A glutamate sits in a loop between two helices, next to a histidine and an arginine, at the centre of the site this antibody faces. The target is a putative nucleic acid-binding protein from Chamaesiphon that contains a PIN domain. Every structure and outcome here is a computational prediction, and none comes from an assay.

Target sequence: MSIWILDTDHLSLLHRENSQLIERLSLHQQDRVVITIVTAEEQLRGRLSVISKASDPKSKTSLSLAYQNLRLTIESLQEFEQIDFDLEAESIYHQLRQQKIRIGTQDLRIASIALANQATLLTRNYRDFSQVPNLIIDDWTRADR

Starting antibody: VH: EVQLEQSGAELMKPGASVKISCKATGYTSSLYNAEWIKQRPGHSLEWIGEIKPLEDEEYYNEKVKGKVTFTADASSNTAYMQLSSLTSEDSAVYYCARRRYDLVYWGQGTTLTVSS VL: DIELTQSPATLSVTPGDSVSLSCRASQSVNRLLHWYQQKSHESPRLLIKYANQLDSGIPSRFSGSGSGTDFTLSINSVETEDFGVYFCQQRESDPPTFGGGTKLDIK

A model of the two together, with the target as the first chain:
């Protein structure tokens, strides 16, 4: 049984109903297709930022719509199993930081979760994630794989 | 059990506007996209477009640009399609479909007749 | 827009016959080709998704095959409830499009 982690870009494309990605998911129904708690954090941070901007009295953004979108995001995250950033992932994260791997902190945490779980990370960001030793990456948004 | 209830048949005059509703019951998620499909008598199905609540986005078939407007009310789980400047070519059955990934549910259809 | 051509336009059969319906795309749609059934005065019903996957609750006498541009829906031992119109749909390229349909009639 394989573990596949949807990076933030894959989750966003799935929400936009990317056809290639949806087909690939239908072919892996016996596998674990999951997201990380770090990706959940990133999605929620985006919605909280909009709420903050909508709180400005001069904003044209509806505050009620901003909160409705937060609720929809919380519901959408519950469609997937979420893997924790546990002690093993934290240890790997610190080891990778000491190796001076030049990718963003959130991406490095996602990579650490993938390594801790011996999972394949599904991402369009091959350039950054290929720098992480021993990380298996793939891209389900490309045809013919 | 999921059910989609569309508003009833409409008889309209050319030039008027009409708003067709599609209410979902039997599930609580407002995440499902609402798609609209047109079927004229003796013709195939034609995709009109969709509204995506999670992305707050709307997509229209280029052929209906300027004729159709989609809206949605998440609190009632109801999607709407408004057609404007009606002509006899708008006479058709209009289906609402609610889709999430590869899951799809269809409404019963709404018959629109435009005659002078 | 991707054009889908279905053949034959009408197919007359006796219950118990086995039939195959064709759908040809104007360009490759990979496996993003779906089949719908529409009975008289009813909304469409999804039968086959991704060329060959039965939707939940669809009888095993239905099957689909093909990839790229040429697709087939097969019905093994047609039953009286199977009469109606069958449409293929592609979702590879926007806008999604449907074929013209094949009407399955009783002989």
């Amino acid at each position: 049984m394989s573990i596949w982690i949807l990076d933030t870009d894959h989750l966003s494309l799935l929400h936009r109903e990317n056809s290639q990605l949806i087909e690939r998911l239908s072919l892996h129904q016996q596998d674990r297709v999951v997201i990380t708690i770090v990706t959940a954090e990133e999605q929620l941070r985006g919605r909280l930022s909009v709420i903050s901007k909508a709180s400005d009295p001069k904003s044209k953004t509806s505050l009620s719509l901003a909160y409705q979108n937060l609720r929809l995001t919380i519901e959408s995250l519950q469609e997937f199993e979420q893997i924790d950033f546990d002690l093993e992932a934290e240890s790997i994260y610190h080891q990778l930081r000491q190796q001076k791997i030049r990718i963003g902190t959130q991406d490095l945490r996602i990579a650490s979760i993938a390594l801790a779980n011996q999972a394949t990370l599904l991402t369009r960001n091959y350039r950054d994630f290929s720098q992480v030793p021993n990380l298996i990456i793939d891209d389900w948004t490309r045809a013919d794989r | 059990e999921v059910q989609l209830e569309q508003s009833g048949a409409e008889l309209m005059k050319p030039g008027a506007s009409v708003k067709i509703s599609c209410k979902a019951t039997g599930y609580t998620s407002s995440l499902y996209n609402a798609e609209w499909i047109k079927q004229r008598p003796g013709h195939s199905l034609e995709w009109i477009g969709e509204i995506k609540p999670l992305e707050d986005e709307e997509y229209y078939n280029e052929k209906v640009k300027g004729k159709v407007t989609f809206t949605a009310d998440a609190s009632s789980n109801t999607a709407y399609m408004q057609l404007s400047s009606l002509t006899s070519e708008d006479s058709a059955v209009y289906y609402c479909a609610r889709r999430r990934y590869d899951l799809v549910y269809w409404g019963q259809g709404t018959t629109l007749t435009v005659s002078s | 827009d991707i054009e889908l051509t279905q053949s034959p336009a009408t197919l007359s059969v006796t219950p118990g016959d086995s039939v195959s319906l064709s759908c040809r795309a104007s360009q490759s749609v990979n496996r993003l080709l779906h089949w719908y059934q529409q009975k008289s005065h009813e909304s469409p019903r999804l039968l086959i998704k991704y060329a060959n996957q039965l939707d939940s609750g669809i009888p095993s006498r239905f099957s689909g095959s093909g990839s790229g541009t040429d697709f087939t829906l097969s019905i093994n031992s047609v039953e009286t409830e199977d009469f109606g119109v069958y449409f293929c749909q592609q979702r590879e390229s926007d806008p999604p499009t449907f074929g013209g349909g094949t009407k399955l009639d009783i002989k």

Antibody residues are marked HC (heavy chain) or LC (light chain) and numbered sequentially along each chain. Unmarked residues belong to the target. Each design is compared with the baseline, the best design so far.

What does HC Glu55 to Met do, where the glutamate in CDR-H2 rests against His15 and Arg16? The modelled interaction gets stronger, and this becomes the baseline. Methionine keeps both contacts, and HC Tyr101 gains a backbone hydrogen bond to Glu17. The glutamate made no salt bridge, so an uncharged chain probably packs here at less cost.

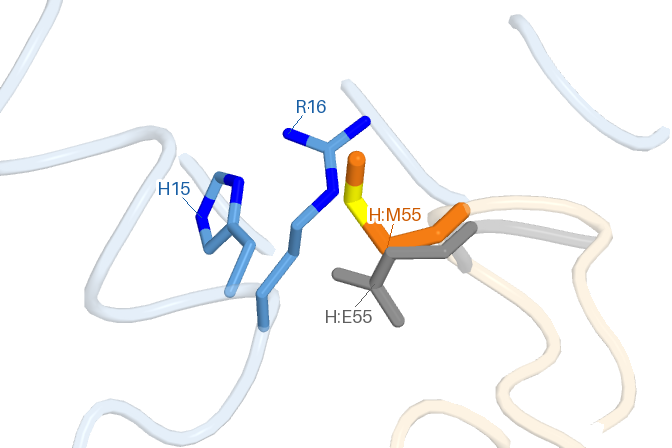
HC Glu55 to Met beside His15 and Arg16, with the old side chain gray, the new one orange and target residues blue. Throughout, dashed lines are the polar contacts of just the one model drawn; the text follows the consensus of the predictions, so the two can differ.

How does HC Lys52 to Phe fare, given that the lysine hydrogen-bonds to the backbone of Arg16? It is predicted to boost binding and is carried forward. The ring lies against Arg16 and Glu17, and this broad contact seems to outweigh the lost hydrogen bond.

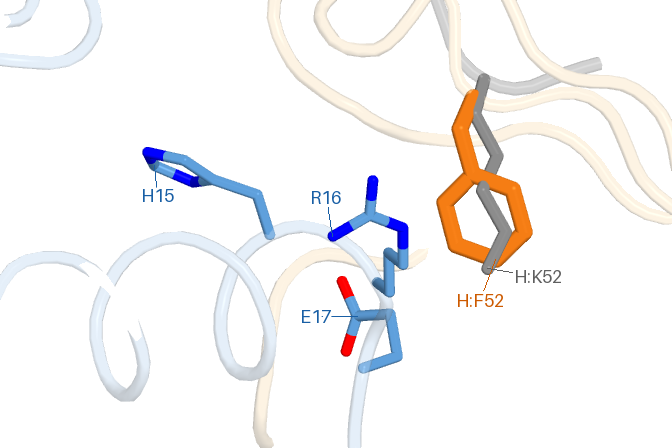
HC Lys52 to Phe, with His15, Arg16 and Glu17.

What happens with HC Phe52 to Gly, HC Arg99 to Lys and HC Tyr101 to Phe together? Besides the ring just added, these alter two CDR-H3 residues: the arginine forms a salt bridge with Glu17, and the tyrosine touches Leu14 and Ile22 and hydrogen-bonds to Glu79. The design is predicted to bind worse. Glycine makes no steady contact, lysine loses the salt bridge, and phenylalanine lacks the hydroxyl for Glu79. Any of these could contribute.

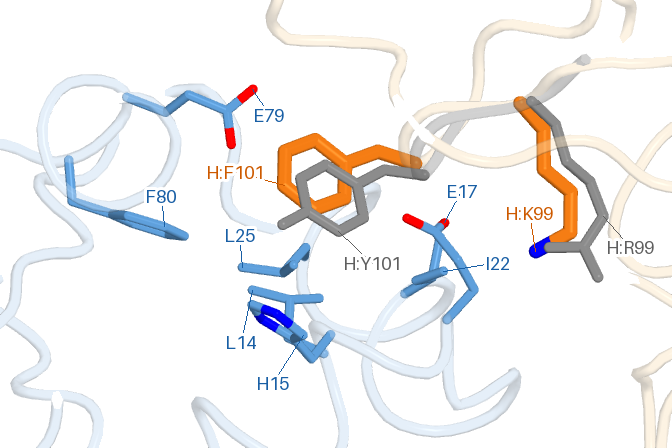
HC Tyr101 to Phe and HC Arg99 to Lys, with nearby residues including Leu14, Glu17, Ile22 and Glu79.

What about HC Tyr101 to Gly alone, removing the side chain that meets Leu14, Ile22 and Glu79? The modelled interaction gets much weaker. Only the backbone bond to Glu17 survives at this position, and HC Asn33 and HC Arg99 lose their bonds to Glu17. The tyrosine appears to anchor its surroundings.

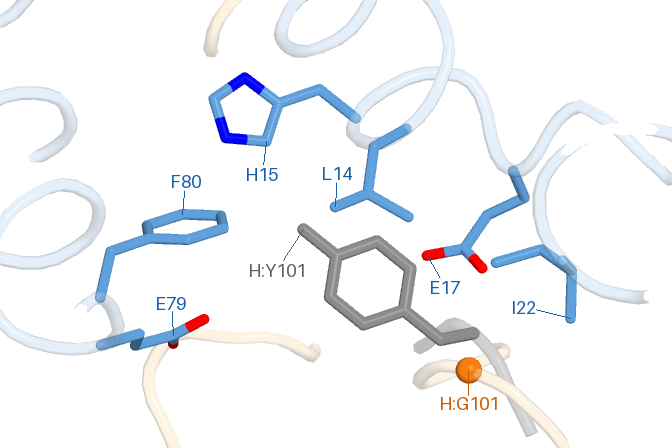
HC Tyr101 to Gly, with nearby residues including Leu14, Glu17, Ile22 and Glu79.

Does LC Asn30 to Tyr matter, where the asparagine in CDR-L1 only grazes Ala143? It is predicted to be harmless but brings no gain, so the baseline stays. The ring settles against Ala143, a contact perhaps too peripheral to count alone.

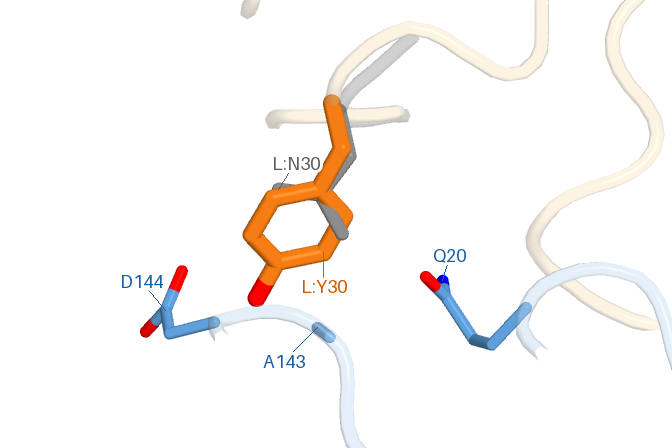
LC Asn30 to Tyr, with Gln20, Ala143 and Asp144.

And LC Leu32 to Ala, shortening a side chain that lies against Ser19, Gln20 and Glu23? Predicted binding is about the same, and the mutation is not adopted. Alanine hardly reaches Ser19, but LC Arg31 and LC Tyr50 add contacts with Glu23 and Ser19, which may compensate.

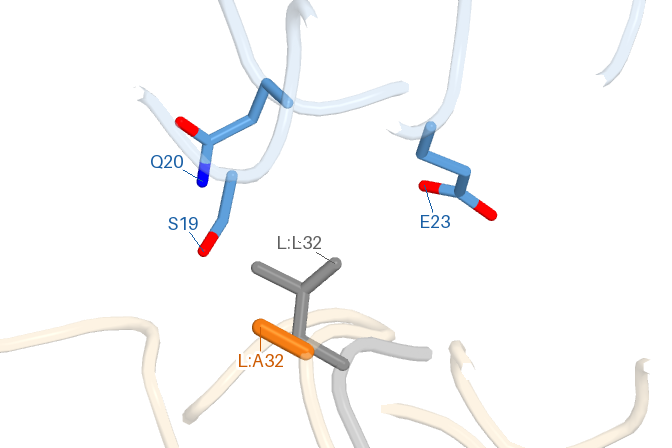
LC Leu32 to Ala, with Ser19, Gln20 and Glu23.

What comes of combining HC Leu31 to Tyr, HC Glu57 to Ser and HC Arg100 to Thr? The leucine in CDR-H1 touches Glu75, Ser76 and Glu79, while the glutamate and arginine form salt bridges with Arg16 and Glu79, respectively. The set is predicted to be severely damaging, and the antibody has no reliable placement. Removing two charge pairs is a plausible cause, though the mutations cannot be separated here.

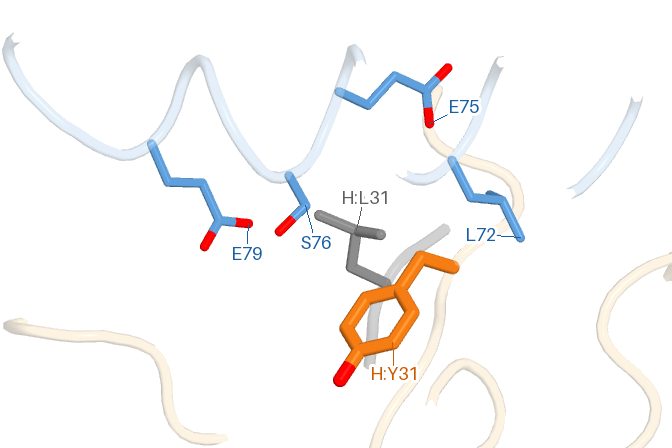
HC Leu31 to Tyr, with Leu72, Glu75, Ser76 and Glu79.

How does HC Arg100 to Gln do, changing only that salt-bridge partner of Glu79? It is predicted to diminish binding. Glutamine merely brushes Glu17, and HC Tyr101 loses its hydrogen bonds to Glu17 and Glu79. The positive charge probably helps hold the loop against this acidic surface.

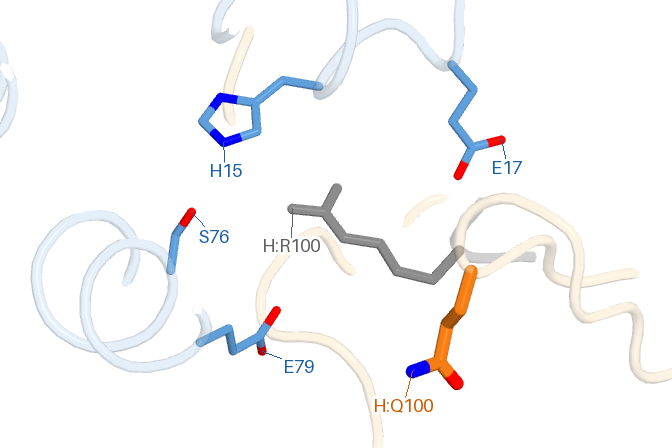
HC Arg100 to Gln, with His15, Glu17, Ser76 and Glu79.

What if LC Leu32 to Ile reshapes the contact with Ser19, Gln20 and Glu23? It is predicted to be tolerated, without displacing the baseline. Isoleucine still meets Ser19 and Glu23. With alanine also accepted, this position seems undemanding.

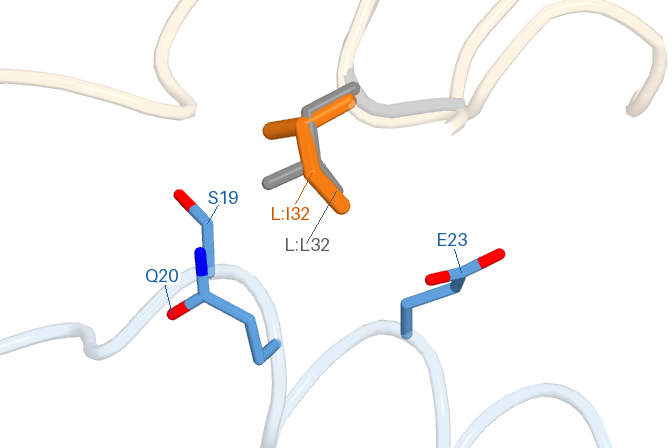
LC Leu32 to Ile, with Ser19, Gln20 and Glu23.

What is the effect of HC Arg99 to Leu, HC Asp102 to Arg and LC Arg31 to Tyr? The two original arginines pair with Glu17 and Glu23, respectively, and the aspartate in CDR-H3 skims Ile22, Ser26 and Gln29. Together the mutations are predicted to be harmful. Leucine still touches Glu17, the new arginine only grazes Gln29, and tyrosine meets Arg145. The two lost salt bridges may explain the decline, but no mutation is isolated.

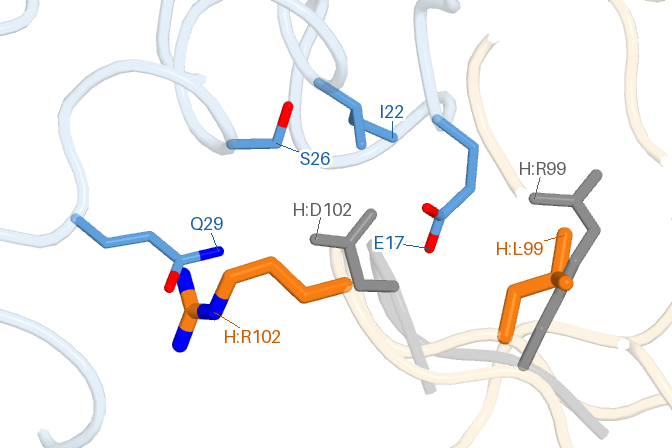
HC Asp102 to Arg and HC Arg99 to Leu, with Glu17, Ile22, Ser26 and Gln29.

How does HC Tyr101 to Asn compare, putting a small amide where the ring meets Leu14 and Ile22 and the hydroxyl meets Glu79? It is predicted to bind far worse, with no dependable model of the complex. Asparagine is likely too short and polar to do either job.

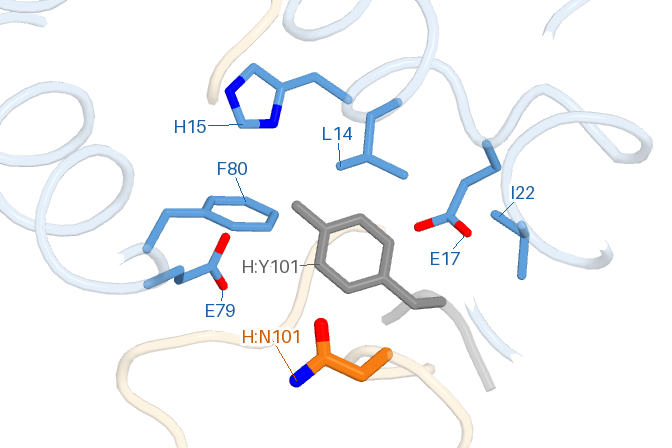
HC Tyr101 to Asn laid onto the baseline's pose, with nearby residues including Leu14, Ile22 and Glu79.

What does HC Phe52 to His do to the ring lying against Arg16 and Glu17? The modelled interaction gets weaker. Histidine keeps the contact with Arg16 but not with Glu17, suggesting that a larger, less polar ring covers this spot better.

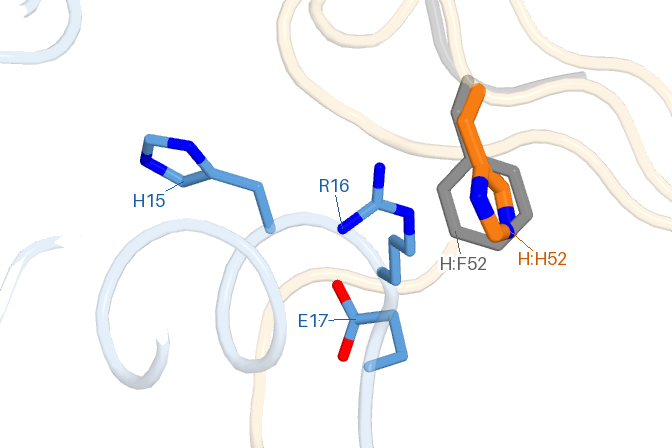
HC Phe52 to His, with His15, Arg16 and Glu17.

What happens when HC Asp102 to Leu joins LC Asn30 to Tyr and LC Leu32 to Ala? The aspartate skims Ile22, Ser26 and Gln29, the asparagine grazes Ala143, and the original leucine touches Ser19, Gln20 and Glu23. The combination is predicted to be advantageous, and all three enter the baseline.

The new leucine packs against Ile22 and Ser26, the tyrosine meets Ala143, and the alanine makes little contact. LC Tyr50 gains a hydrogen bond to the Ser19 backbone, while HC Arg99 loses its salt bridge. Neither LC mutation helped alone, which points to nonpolar packing by HC Leu102, although the three may act together.

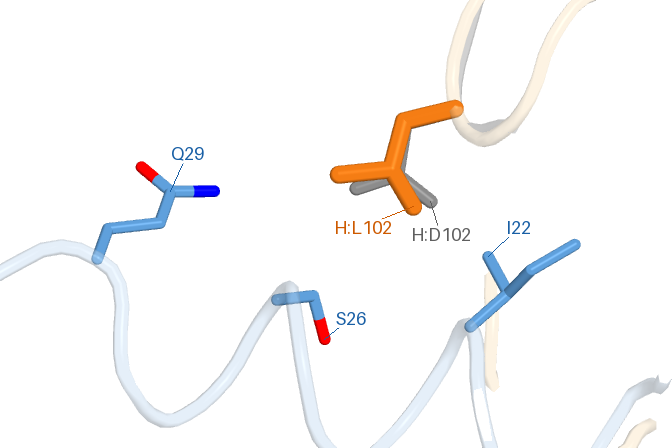
HC Asp102 to Leu, with Ile22, Ser26 and Gln29.

Does HC Leu54 to Val change anything, where the leucine touches His15, Leu72 and Ser76 and its backbone bonds to Arg47? Predicted binding holds level, and leucine stays. Valine loses only Leu72, and new contacts between HC Asp56 and Asn69 may offset that.

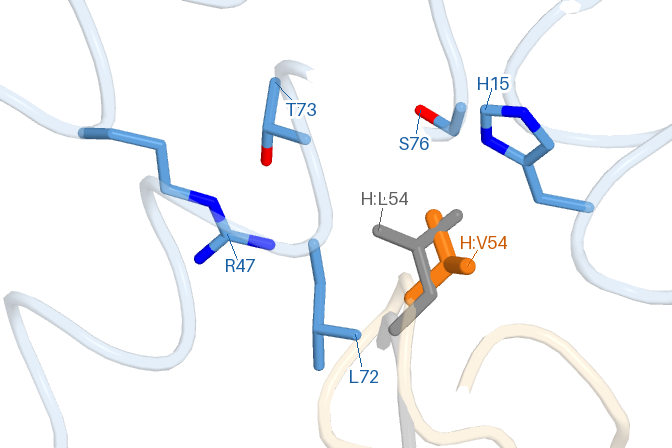
HC Leu54 to Val, with His15, Arg47, Leu72, Thr73 and Ser76.

What follows from HC Asn33 to Asp, HC Glu57 to Phe and LC Tyr50 to Arg? The asparagine brushes Glu17, the glutamate pairs with Arg16, and the tyrosine in CDR-L2 bonds to Ser19 and lies against Ile22 and Glu23. The modelled interaction gets far weaker, and no trustworthy pose emerges. Added negative charge near Glu17, the lost salt bridge and the lost tyrosine contacts are all possible causes.

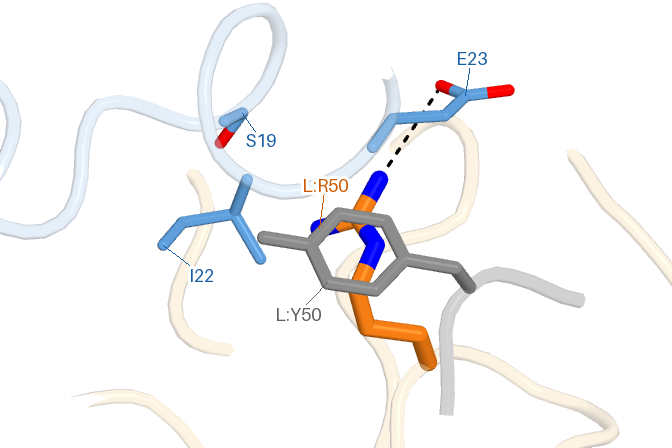
LC Tyr50 to Arg, with Ser19, Ile22 and Glu23.

How does HC Leu31 to Tyr fare by itself, replacing contacts with Leu72, Glu75, Ser76 and Glu79? It is predicted to be harmless, and the baseline is unchanged. Tyrosine trades the Leu72 contact for a hydrogen bond to Glu79. This suggests that the earlier loss involving it owed more to the accompanying mutations, though the baseline has since changed.

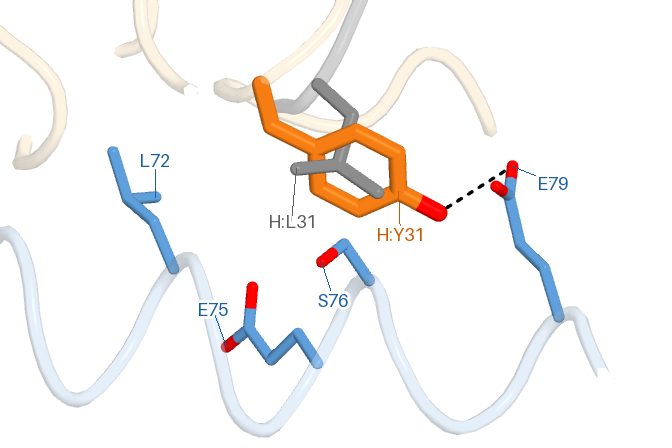
HC Leu31 to Tyr, with Leu72, Glu75, Ser76 and Glu79.

What does HC Tyr101 to Gly do in this baseline, where the tyrosine touches Leu14 and Glu79 and hydrogen-bonds to Glu17 and Glu79? It is predicted to diminish binding sharply, leaving the antibody's position uncertain. The added contacts nearby apparently cannot replace this side chain.

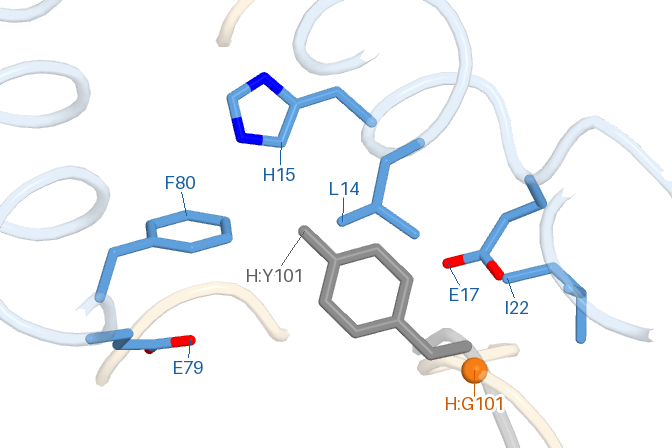
HC Tyr101 to Gly, with nearby residues including Leu14, Glu17 and Glu79.

The best design therefore carries HC Lys52 to Phe, HC Glu55 to Met, HC Asp102 to Leu, LC Asn30 to Tyr and LC Leu32 to Ala. It is predicted to bind far better than the start, with a confidently modelled interface.

Final antibody: VH: EVQLEQSGAELMKPGASVKISCKATGYTSSLYNAEWIKQRPGHSLEWIGEIFPLMDEEYYNEKVKGKVTFTADASSNTAYMQLSSLTSEDSAVYYCARRRYLLVYWGQGTTLTVSS VL: DIELTQSPATLSVTPGDSVSLSCRASQSVYRALHWYQQKSHESPRLLIKYANQLDSGIPSRFSGSGSGTDFTLSINSVETEDFGVYFCQQRESDPPTFGGGTKLDIK

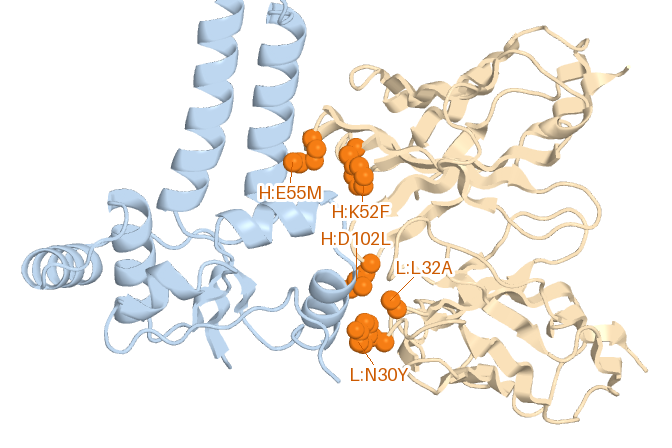
The final complex, with the target pale blue, the antibody pale orange and the changed side chains as orange spheres.

So what does this target want? The predictions favor a core of HC Tyr101, with its ring on Leu14 and its hydroxyl on Glu79, and HC Arg100, whose positive charge also meets Glu79. Over His15, Arg16 and Glu17 they favor nonpolar packing from HC Phe52 and HC Met55. A leucine at HC 102 seems to suit Ile22 and Ser26, though it was tested only in combination.

HC Glu57, HC Arg99, LC Arg31 and LC Tyr50 look worth keeping, also on evidence from combined mutations. HC 31, HC 54, LC 30 and LC 32 accept the substitutions tried. The changes to avoid, as modelled, are a small residue at HC 101, a neutral one at HC 100, histidine at HC 52, and the removal of several salt bridges at once.